Mutations at the interface of a nanobody with acylphosphatase

The binder, a nanobody, covered a surface of acylphosphatase from unclassified Elusimicrobiota made up of one helix, the neighboring strands and part of a loop. All structures and effects described here were predicted by a model, and none was tested experimentally.

Target sequence: MRLSFRISGRVQGVGYRWFVKEAAAKHAVAGWVRNALDGAVEGEAQGGVPALDSFLKEIKSGHPWAEVQEAETQEMLDSQTAEKDFHIKPTA

Starting nanobody: DVQLQASGGGSVQAGGSLRLSCVASQNVDLFHSVGWYRQVPGSQRERVALINPRRITYAGSVEGRFTISRDNAKNSIYLQMNNLKPEDSAVYYCRADRLLNYWGQGTQVTVSS

Co-folded model of the target and the binder:
């Protein structure tokens, strides 16, 4: 399963993307994350449904300095070949 | 799969009250966050109220007048709307998120002066 995600709140400038990358590695989730220009954090995640559920729970509430207000997620129906790892991408 | 059913919309005069209800097909404490949003034609959907693990948040335009709540025994999310104003007229949607985001169908609220 592959998801797009977008996390709003106080999530930039607090090491949140690195936390997301570490959580992805912990839960065996592949994909990418980046800062968005409007202050959100966005990305894509691929893995088994239980792994994605655990990953999303951790990034929504596990960071000590981030304040996640809301998370938007959508299933990506075009299941393209995913990354083998999880990467931080440049701000767009 | 998660299904949300919203109800409680209607017409009311300014100063009146309405209570919106949203019944979930799953236990509502399984959701990370639950909320109410509204949309007028030609505008983007705006968040009105949100419950997440850290806090309850309201849009500034409704703070002090609207109250969001949940009842886990009834798998329901409510929006109590008091002192309604014409600018509160919109289609109201409930939302819940877990792995995915889930939306109820809209319920129309119309406030006349």
């Amino acid at each position: 399963m592959r998801l797009s995600f977008r996390i709003s709140g106080r999530v930039q400038g607090v090491g949140y993307r690195w936390f997301v990358k570490e959580a992805a590695a912990k839960h065996a989730v592949a994909g990418w994350v980046r800062n968005a220009l409007d202050g959100a954090v966005e990305g894509e995640a691929q893995g088994g449904v239980p792994a994605l559920d655990s990953f999303l729970k951790e990034i929504k509430s596990g960071h000590p300095w981030a304040e996640v207000q809301e998370a938007e997620t959508q299933e990506m129906l075009d299941s393209q070949t995913a990354e083998k790892d999880f990467h931080i991408k440049p701000t767009a | 799969d998660v299904q949300l059913q919203a109800s409680g919309g209607g017409s009311v005069q300014a100063g009146g009250s309405l209570r919106l209800s949203c019944v979930a097909s799953q236990n509502v404490d399984l959701f990370h966050s639950v909320g109410w949003y509204r949309q007028v034609p030609g505008s983007q959907r705006e968040r009105v109220a949100l419950i997440n693990p850290r806090r309850i948040t309201y849009a500034g335009s409704v703070e002090g007048r609207f109250t969001i709540s949940r009842d886990n025994a009834k798998n329901s999310i409510y929006l109590q709307m008091n002192n309604l104003k014409p600018e509160d007229s919109a289609v109201y949607y409930c939302r819940a998120d877990r792995l995915l985001n889930y939306w109820g169908q809209g319920t129309q609220v119309t406030v006349s002066s």

Residues were numbered sequentially along each chain, without an antibody numbering scheme. The target helix presented V49, L52, D53, L56, K57, K60 and S61, while the strands presented M1, L3 and the largely polar stretch from Q69 to E75. The nanobody met this surface with all three CDR loops and several framework residues. Each design was made from, and compared with, the template, meaning the most favorable sequence up to that point. All mutations were in the binder.

Design 1 carried L99F in CDR3. The leucine had rested against target M1, L3, L52 and D53, with its backbone hydrogen-bonded to T73. In the model, L99F appeared detrimental to binding. No reliable pose emerged, possibly because a rigid aromatic ring fitted poorly between helix and strands.

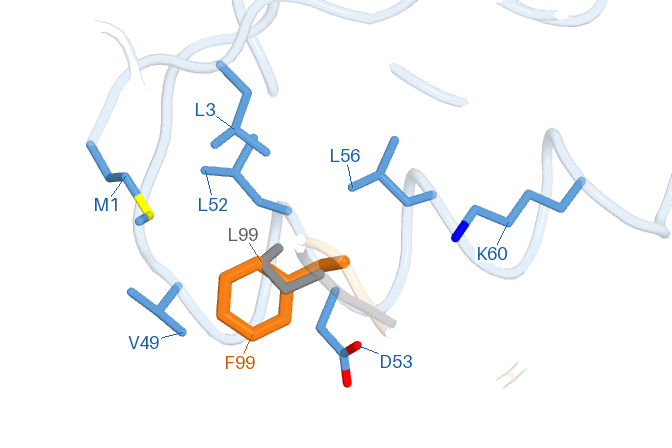
L99F near target M1, L3, L52 and D53, with the old side chain in gray, the new one in orange and target residues in blue. The close-ups each come from a single predicted structure, whose polar contacts are dashed; the discussion ignores those that don't recur across predictions.

Design 2 combined L99D, at the same site, with N101Y. Binder N101 had hydrogen-bonded to the backbone of target A71 and T73 and touched E72. The pair probably impaired binding, according to the prediction. The binder could not be placed with confidence. A carboxylate among hydrophobic residues and beside target D53 was a plausible liability, but the two mutations were not separated.

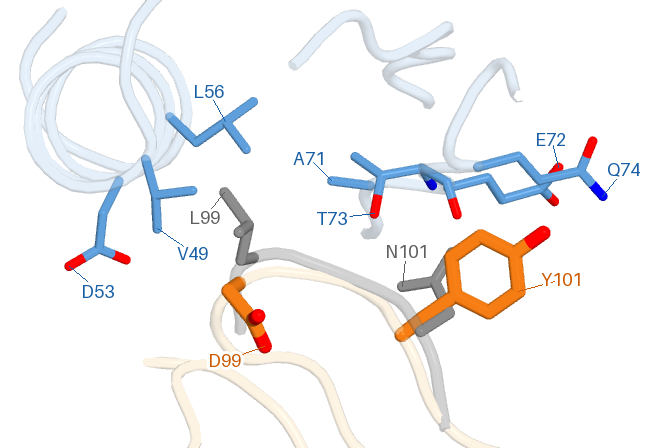
N101Y and L99D, laid onto the earlier design's pose, near target V49, D53, L56 and A71 to Q74.

Design 3 paired L99D with R95L. Binder R95, also in CDR3, had formed a salt bridge with target E70 and a hydrogen bond to the A71 backbone. As far as predicted binding went, the pair was strongly detrimental. The pose was again uncertain. Removing a positive charge and adding a negative one likely suited this acidic surface poorly.

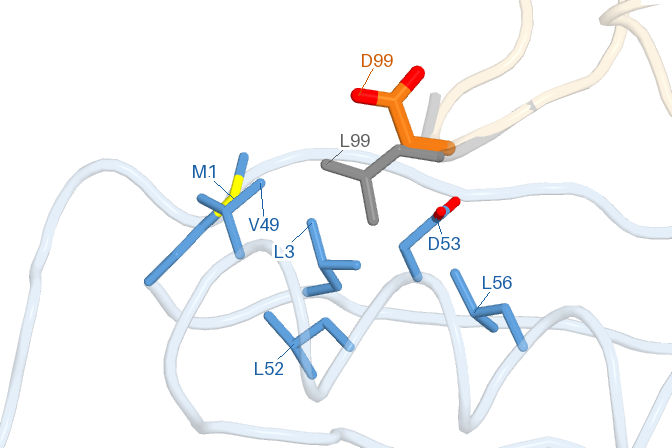
L99D, laid onto the earlier design's pose, near target M1, L3, V49, L52, D53 and L56.

Design 4 introduced R55Y in CDR2, where the arginine had formed a salt bridge with target E67. R55Y was expected to improve binding, and this design became the template. The tyrosine hydrogen-bonded to the backbone of target V68. Binder R54 moved from the target's A66 backbone to that of P64 and met S61, while binder H32 gained a hydrogen bond to the D53 backbone. The benefit may therefore have come partly from a resettling of the loops.

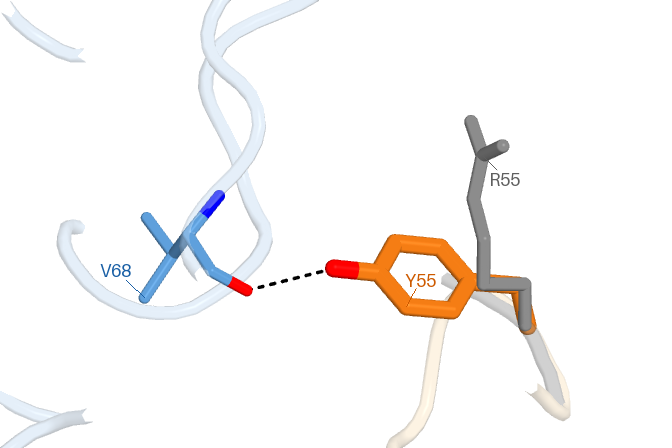
R55Y near target V68, with the old binder laid onto the new pose.

Design 5 carried N101T, replacing the asparagine that bonded to the backbone of target A71 and T73. Predicted affinity was diminished relative to the template. The threonine touched target E72 and bonded to T73, but no longer to A71. Elsewhere, binder W103 gained a bond to target E72 and R95 lay against E70, while H32 lost its contacts with D53. The longer asparagine amide may have been better at bridging the strand backbone.

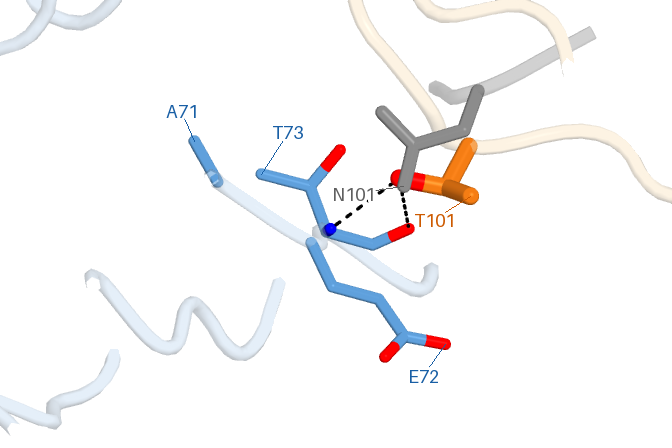
N101T beside target A71, E72 and T73.

Design 6 combined H32N in CDR1 with N101H, another replacement of that asparagine. Binder H32 had hydrogen-bonded to target D53 and K60 and lain along L56 and K57. The model indicated that the pair greatly weakened the interface. It offered no dependable pose. Contacts with both helix and strand were probably disturbed, and neither mutation could be blamed alone.

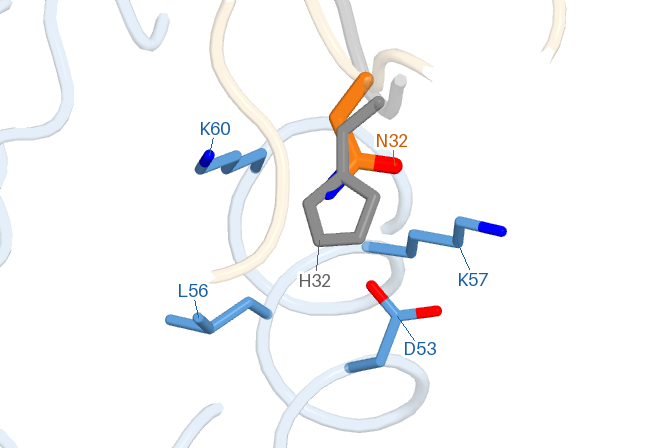
H32N near target D53, L56, K57 and K60.

Design 7 carried P53A and R54I in CDR2. The proline had only grazed target K57 and S61, whereas the arginine had contacted S61 and P64 and bonded to the backbone of H63 and P64. The pair appeared beneficial to modelled binding, and both mutations entered the template. The alanine made no lasting contact, and the isoleucine kept only S61. These reduced contacts did not explain the gain, although removing the proline may have relaxed the loop.

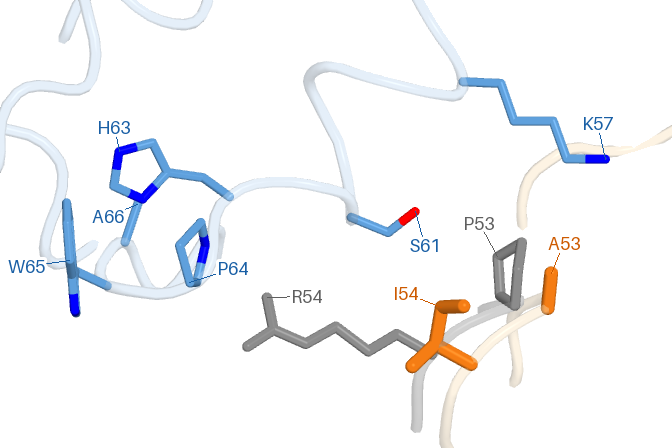
R54I and P53A near target K57, S61 and H63 to A66.

Design 8 introduced R95V. In this template, the arginine formed salt bridges with target E70 and E72 and bonded to the A71 backbone. By the model's estimate, R95V probably impaired binding severely. The valine had no consistent contact with the target. A short, uncharged side chain could presumably neither reach the glutamates nor complement their charge.

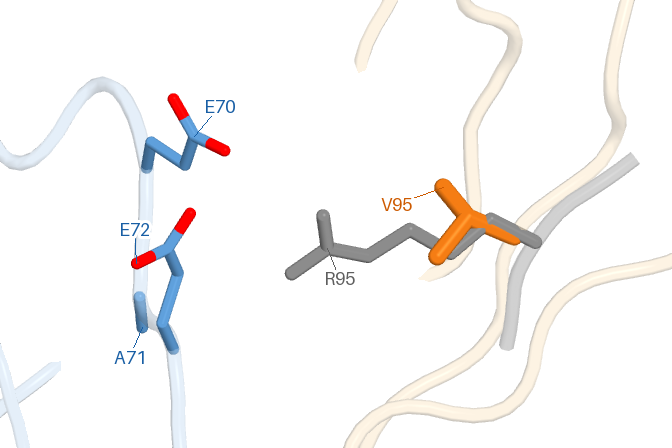
R95V facing target E70, A71 and E72.

Design 9 carried L99M, where the leucine sat against target M1, V49 and D53 and bonded through its backbone to T73. For predicted binding, L99M was strongly detrimental. The methionine kept that bond and touched target V49, L52, D53 and L56, but not M1, and binder L100 lost contact with T73. Hydrophobicity alone seemed insufficient here, and leucine's compact, branched shape may have mattered.

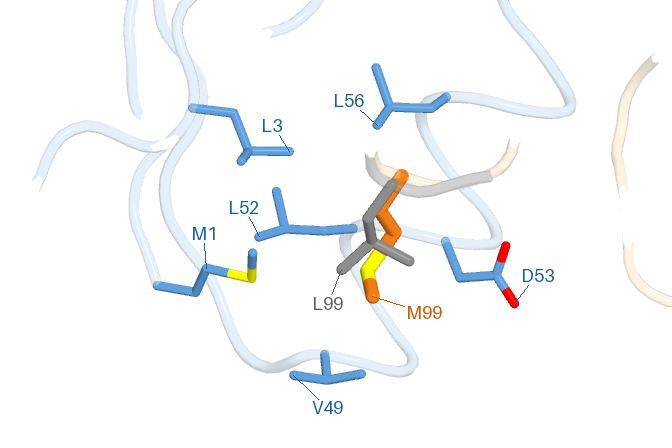
L99M among target M1, L3, V49, L52, D53 and L56.

Design 10 introduced A53L, at a CDR2 alanine that made no persistent target contact. A53L was expected to improve binding, and it was carried into the template. The leucine lay against target K57 and S61. It likely filled space that alanine had left empty, using the aliphatic part of the lysine as a packing surface.

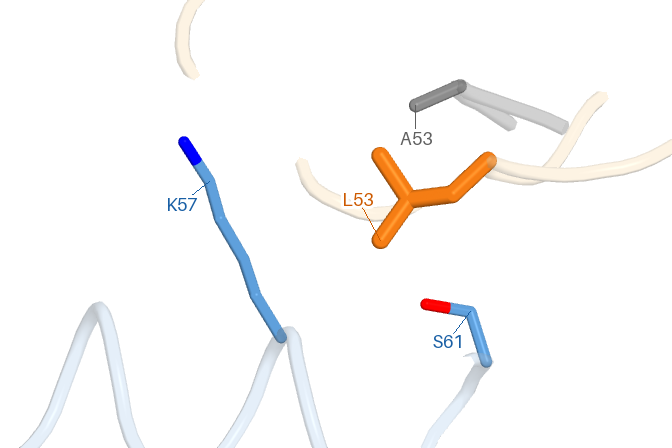
A53L beside target K57 and S61.

Design 11 carried L100F in CDR3, where the leucine had covered target T73, Q74 and E75. Computed affinity fell below that of the template. The ring retained Q74 and E75 and reached target M1 and L3, but left T73. The added hydrophobic contacts apparently did not compensate for an altered fit along the strand.

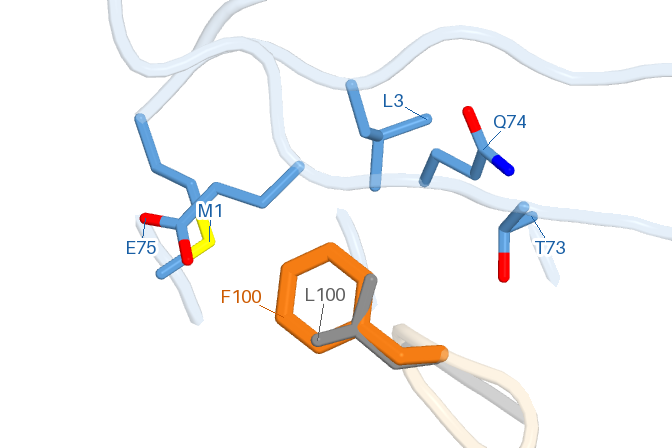
L100F near target M1, L3, T73, Q74 and E75.

Design 12 introduced L99W. The leucine had been lodged against target M1, V49, L52 and D53, with its backbone bonded to T73. The model indicated that L99W greatly weakened the interface. No trustworthy pose was obtained. As with phenylalanine, the aromatic side chain was probably the wrong shape for the site.

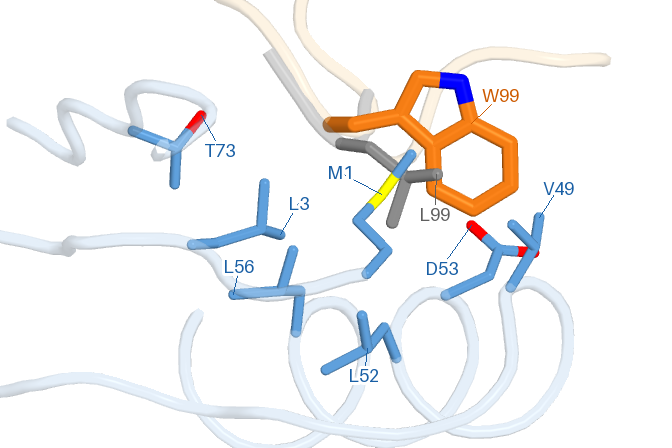
L99W among target M1, L3, V49, L52, D53, L56 and T73.

Design 13 carried I54Y, replacing the isoleucine that rested on target S61. I54Y appeared highly detrimental to predicted binding. The tyrosine still touched S61, while binder R47 gained contact with target Q69 and binder L100 lost T73. These small shifts did not account for so large an effect.

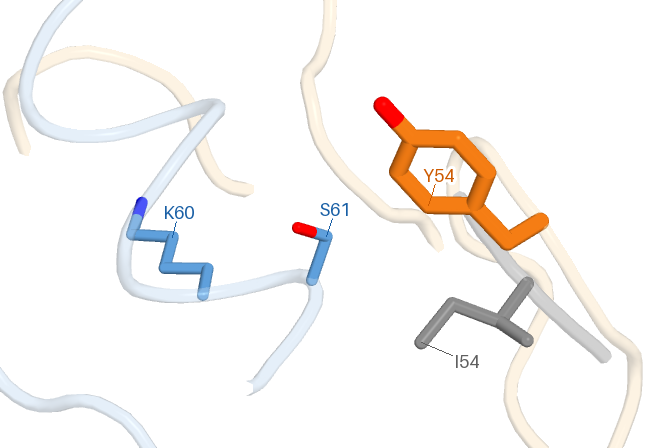
I54Y near target K60 and S61.

Design 14 combined L50D and L53I in CDR2. Binder L50 had no regular target contact in this template, and binder L53 lay against target K57 and S61. In the prediction, the pair probably impaired binding. The aspartate made no stable contact, the isoleucine kept the leucine's partners, and binder R98 gained packing against target D53. The contacts gave no clear cause, and either the added charge or the altered branching could have contributed.

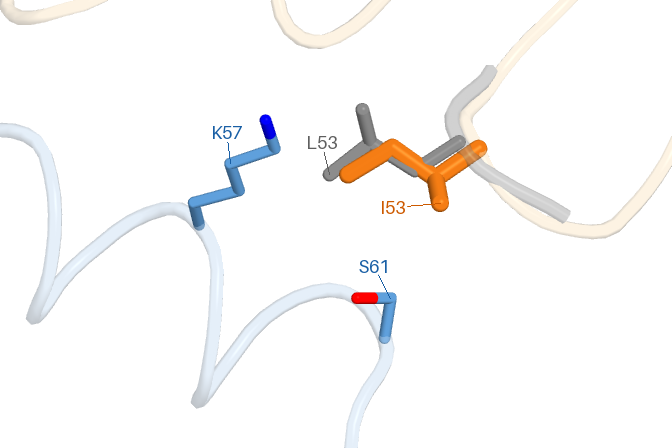
L53I beside target K57 and S61.

Design 15 paired H32Y with D97E. Binder H32 had bonded to target D53 and K60 and lain along L56 and K57, while D97 in CDR3 had only brushed target K60 and A71. In terms of modelled binding, the pair was strongly detrimental. The complex had no well-defined pose. Tyrosine may have been unable to reproduce the histidine's hydrogen bonds, but its effect was not isolated.

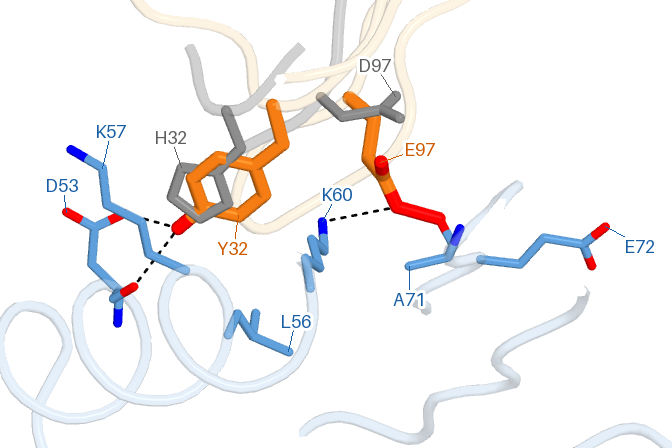
H32Y and D97E near target D53, L56, K57, K60, A71 and E72.

Design 16 combined R95Y and L99W, replacing the arginine paired with target E70 and E72 and the leucine set against M1, V49, L52 and D53. The pair was expected to weaken binding greatly. The tyrosine only skimmed target A71, and the tryptophan kept the leucine's contacts except L52. Binder Y55 bonded to the target V68 backbone and D97 formed a salt bridge with K60, but L100 lost T73. Both mutations likely contributed, since removing R95 and introducing W99 had each been unfavorable alone.

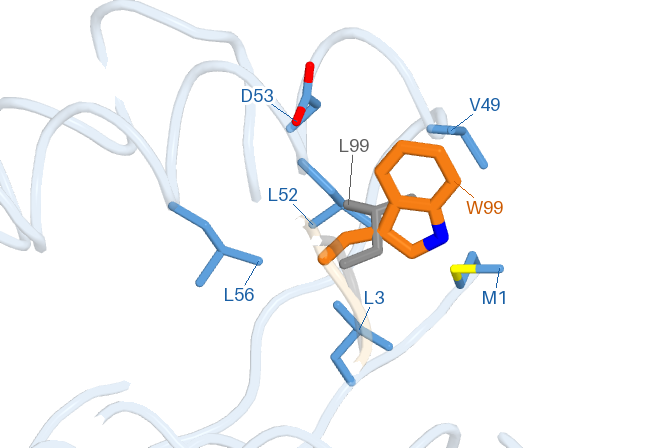
L99W near target M1, L3, V49, L52, D53 and L56.

Design 17 carried R98N in CDR3. The arginine had formed a salt bridge with target D53, and its backbone had bonded to K60. Predicted affinity was sharply diminished relative to the template. The asparagine kept only the backbone bond, and binder L53 lost contact with target S61. Loss of the charge pair with the helix was the likely cause.

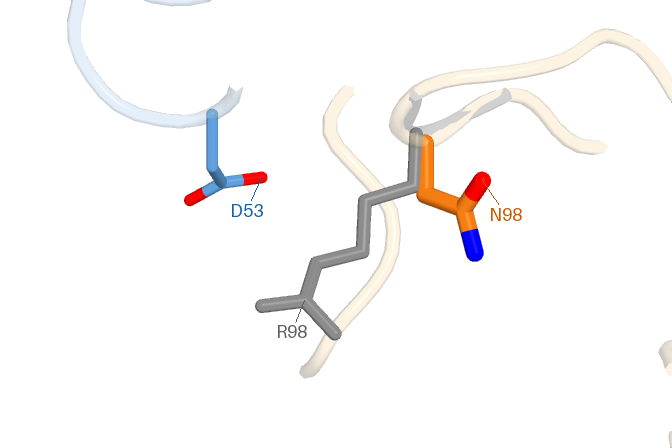
R98N near target D53.

Design 10 was the best overall. It differed from the start by P53L, R54I and R55Y, all in CDR2, and was predicted to bind far better, with moderate confidence in the modelled interface.

Final nanobody: DVQLQASGGGSVQAGGSLRLSCVASQNVDLFHSVGWYRQVPGSQRERVALINLIYITYAGSVEGRFTISRDNAKNSIYLQMNNLKPEDSAVYYCRADRLLNYWGQGTQVTVSS

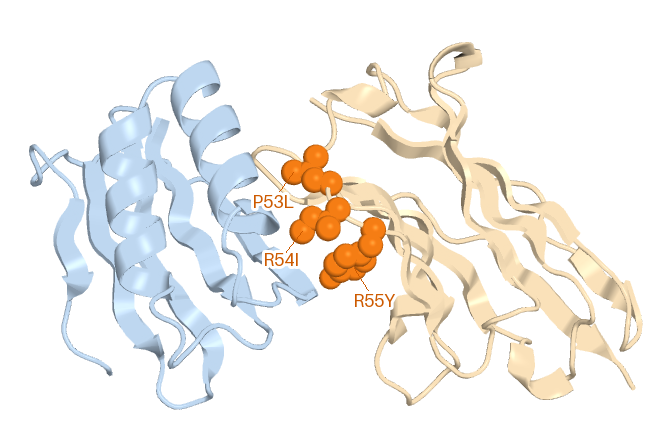
The whole final complex, with the target in pale blue, the binder in pale orange and side chains differing from the start as orange spheres.

Overall, the predictions favored a binder that complemented the target's acidic residues, with R95 facing target E70 and E72 and R98 facing target D53. They favored leucine at binder position 99, against target M1, V49 and L52, and at position 100, along the strand. Binder N101 suited the backbone of target A71 and T73, and H32 suited the helix at D53 and K60, although histidine was replaced only alongside other mutations. Framework residues Y37 and R47 bonded to target E70 and Q69 but were never varied.

In CDR2, the predictions favored aliphatic side chains against target K57 and S61, namely leucine at binder position 53 and isoleucine at 54. Tyrosine was preferred to arginine at 55, though it held no steady contact in the final complex. The changes to avoid were loss of either CDR3 arginine, aromatic rings at 54, 99 or 100, methionine at 99, threonine at 101 and, on the evidence of paired mutations only, aspartate at 99.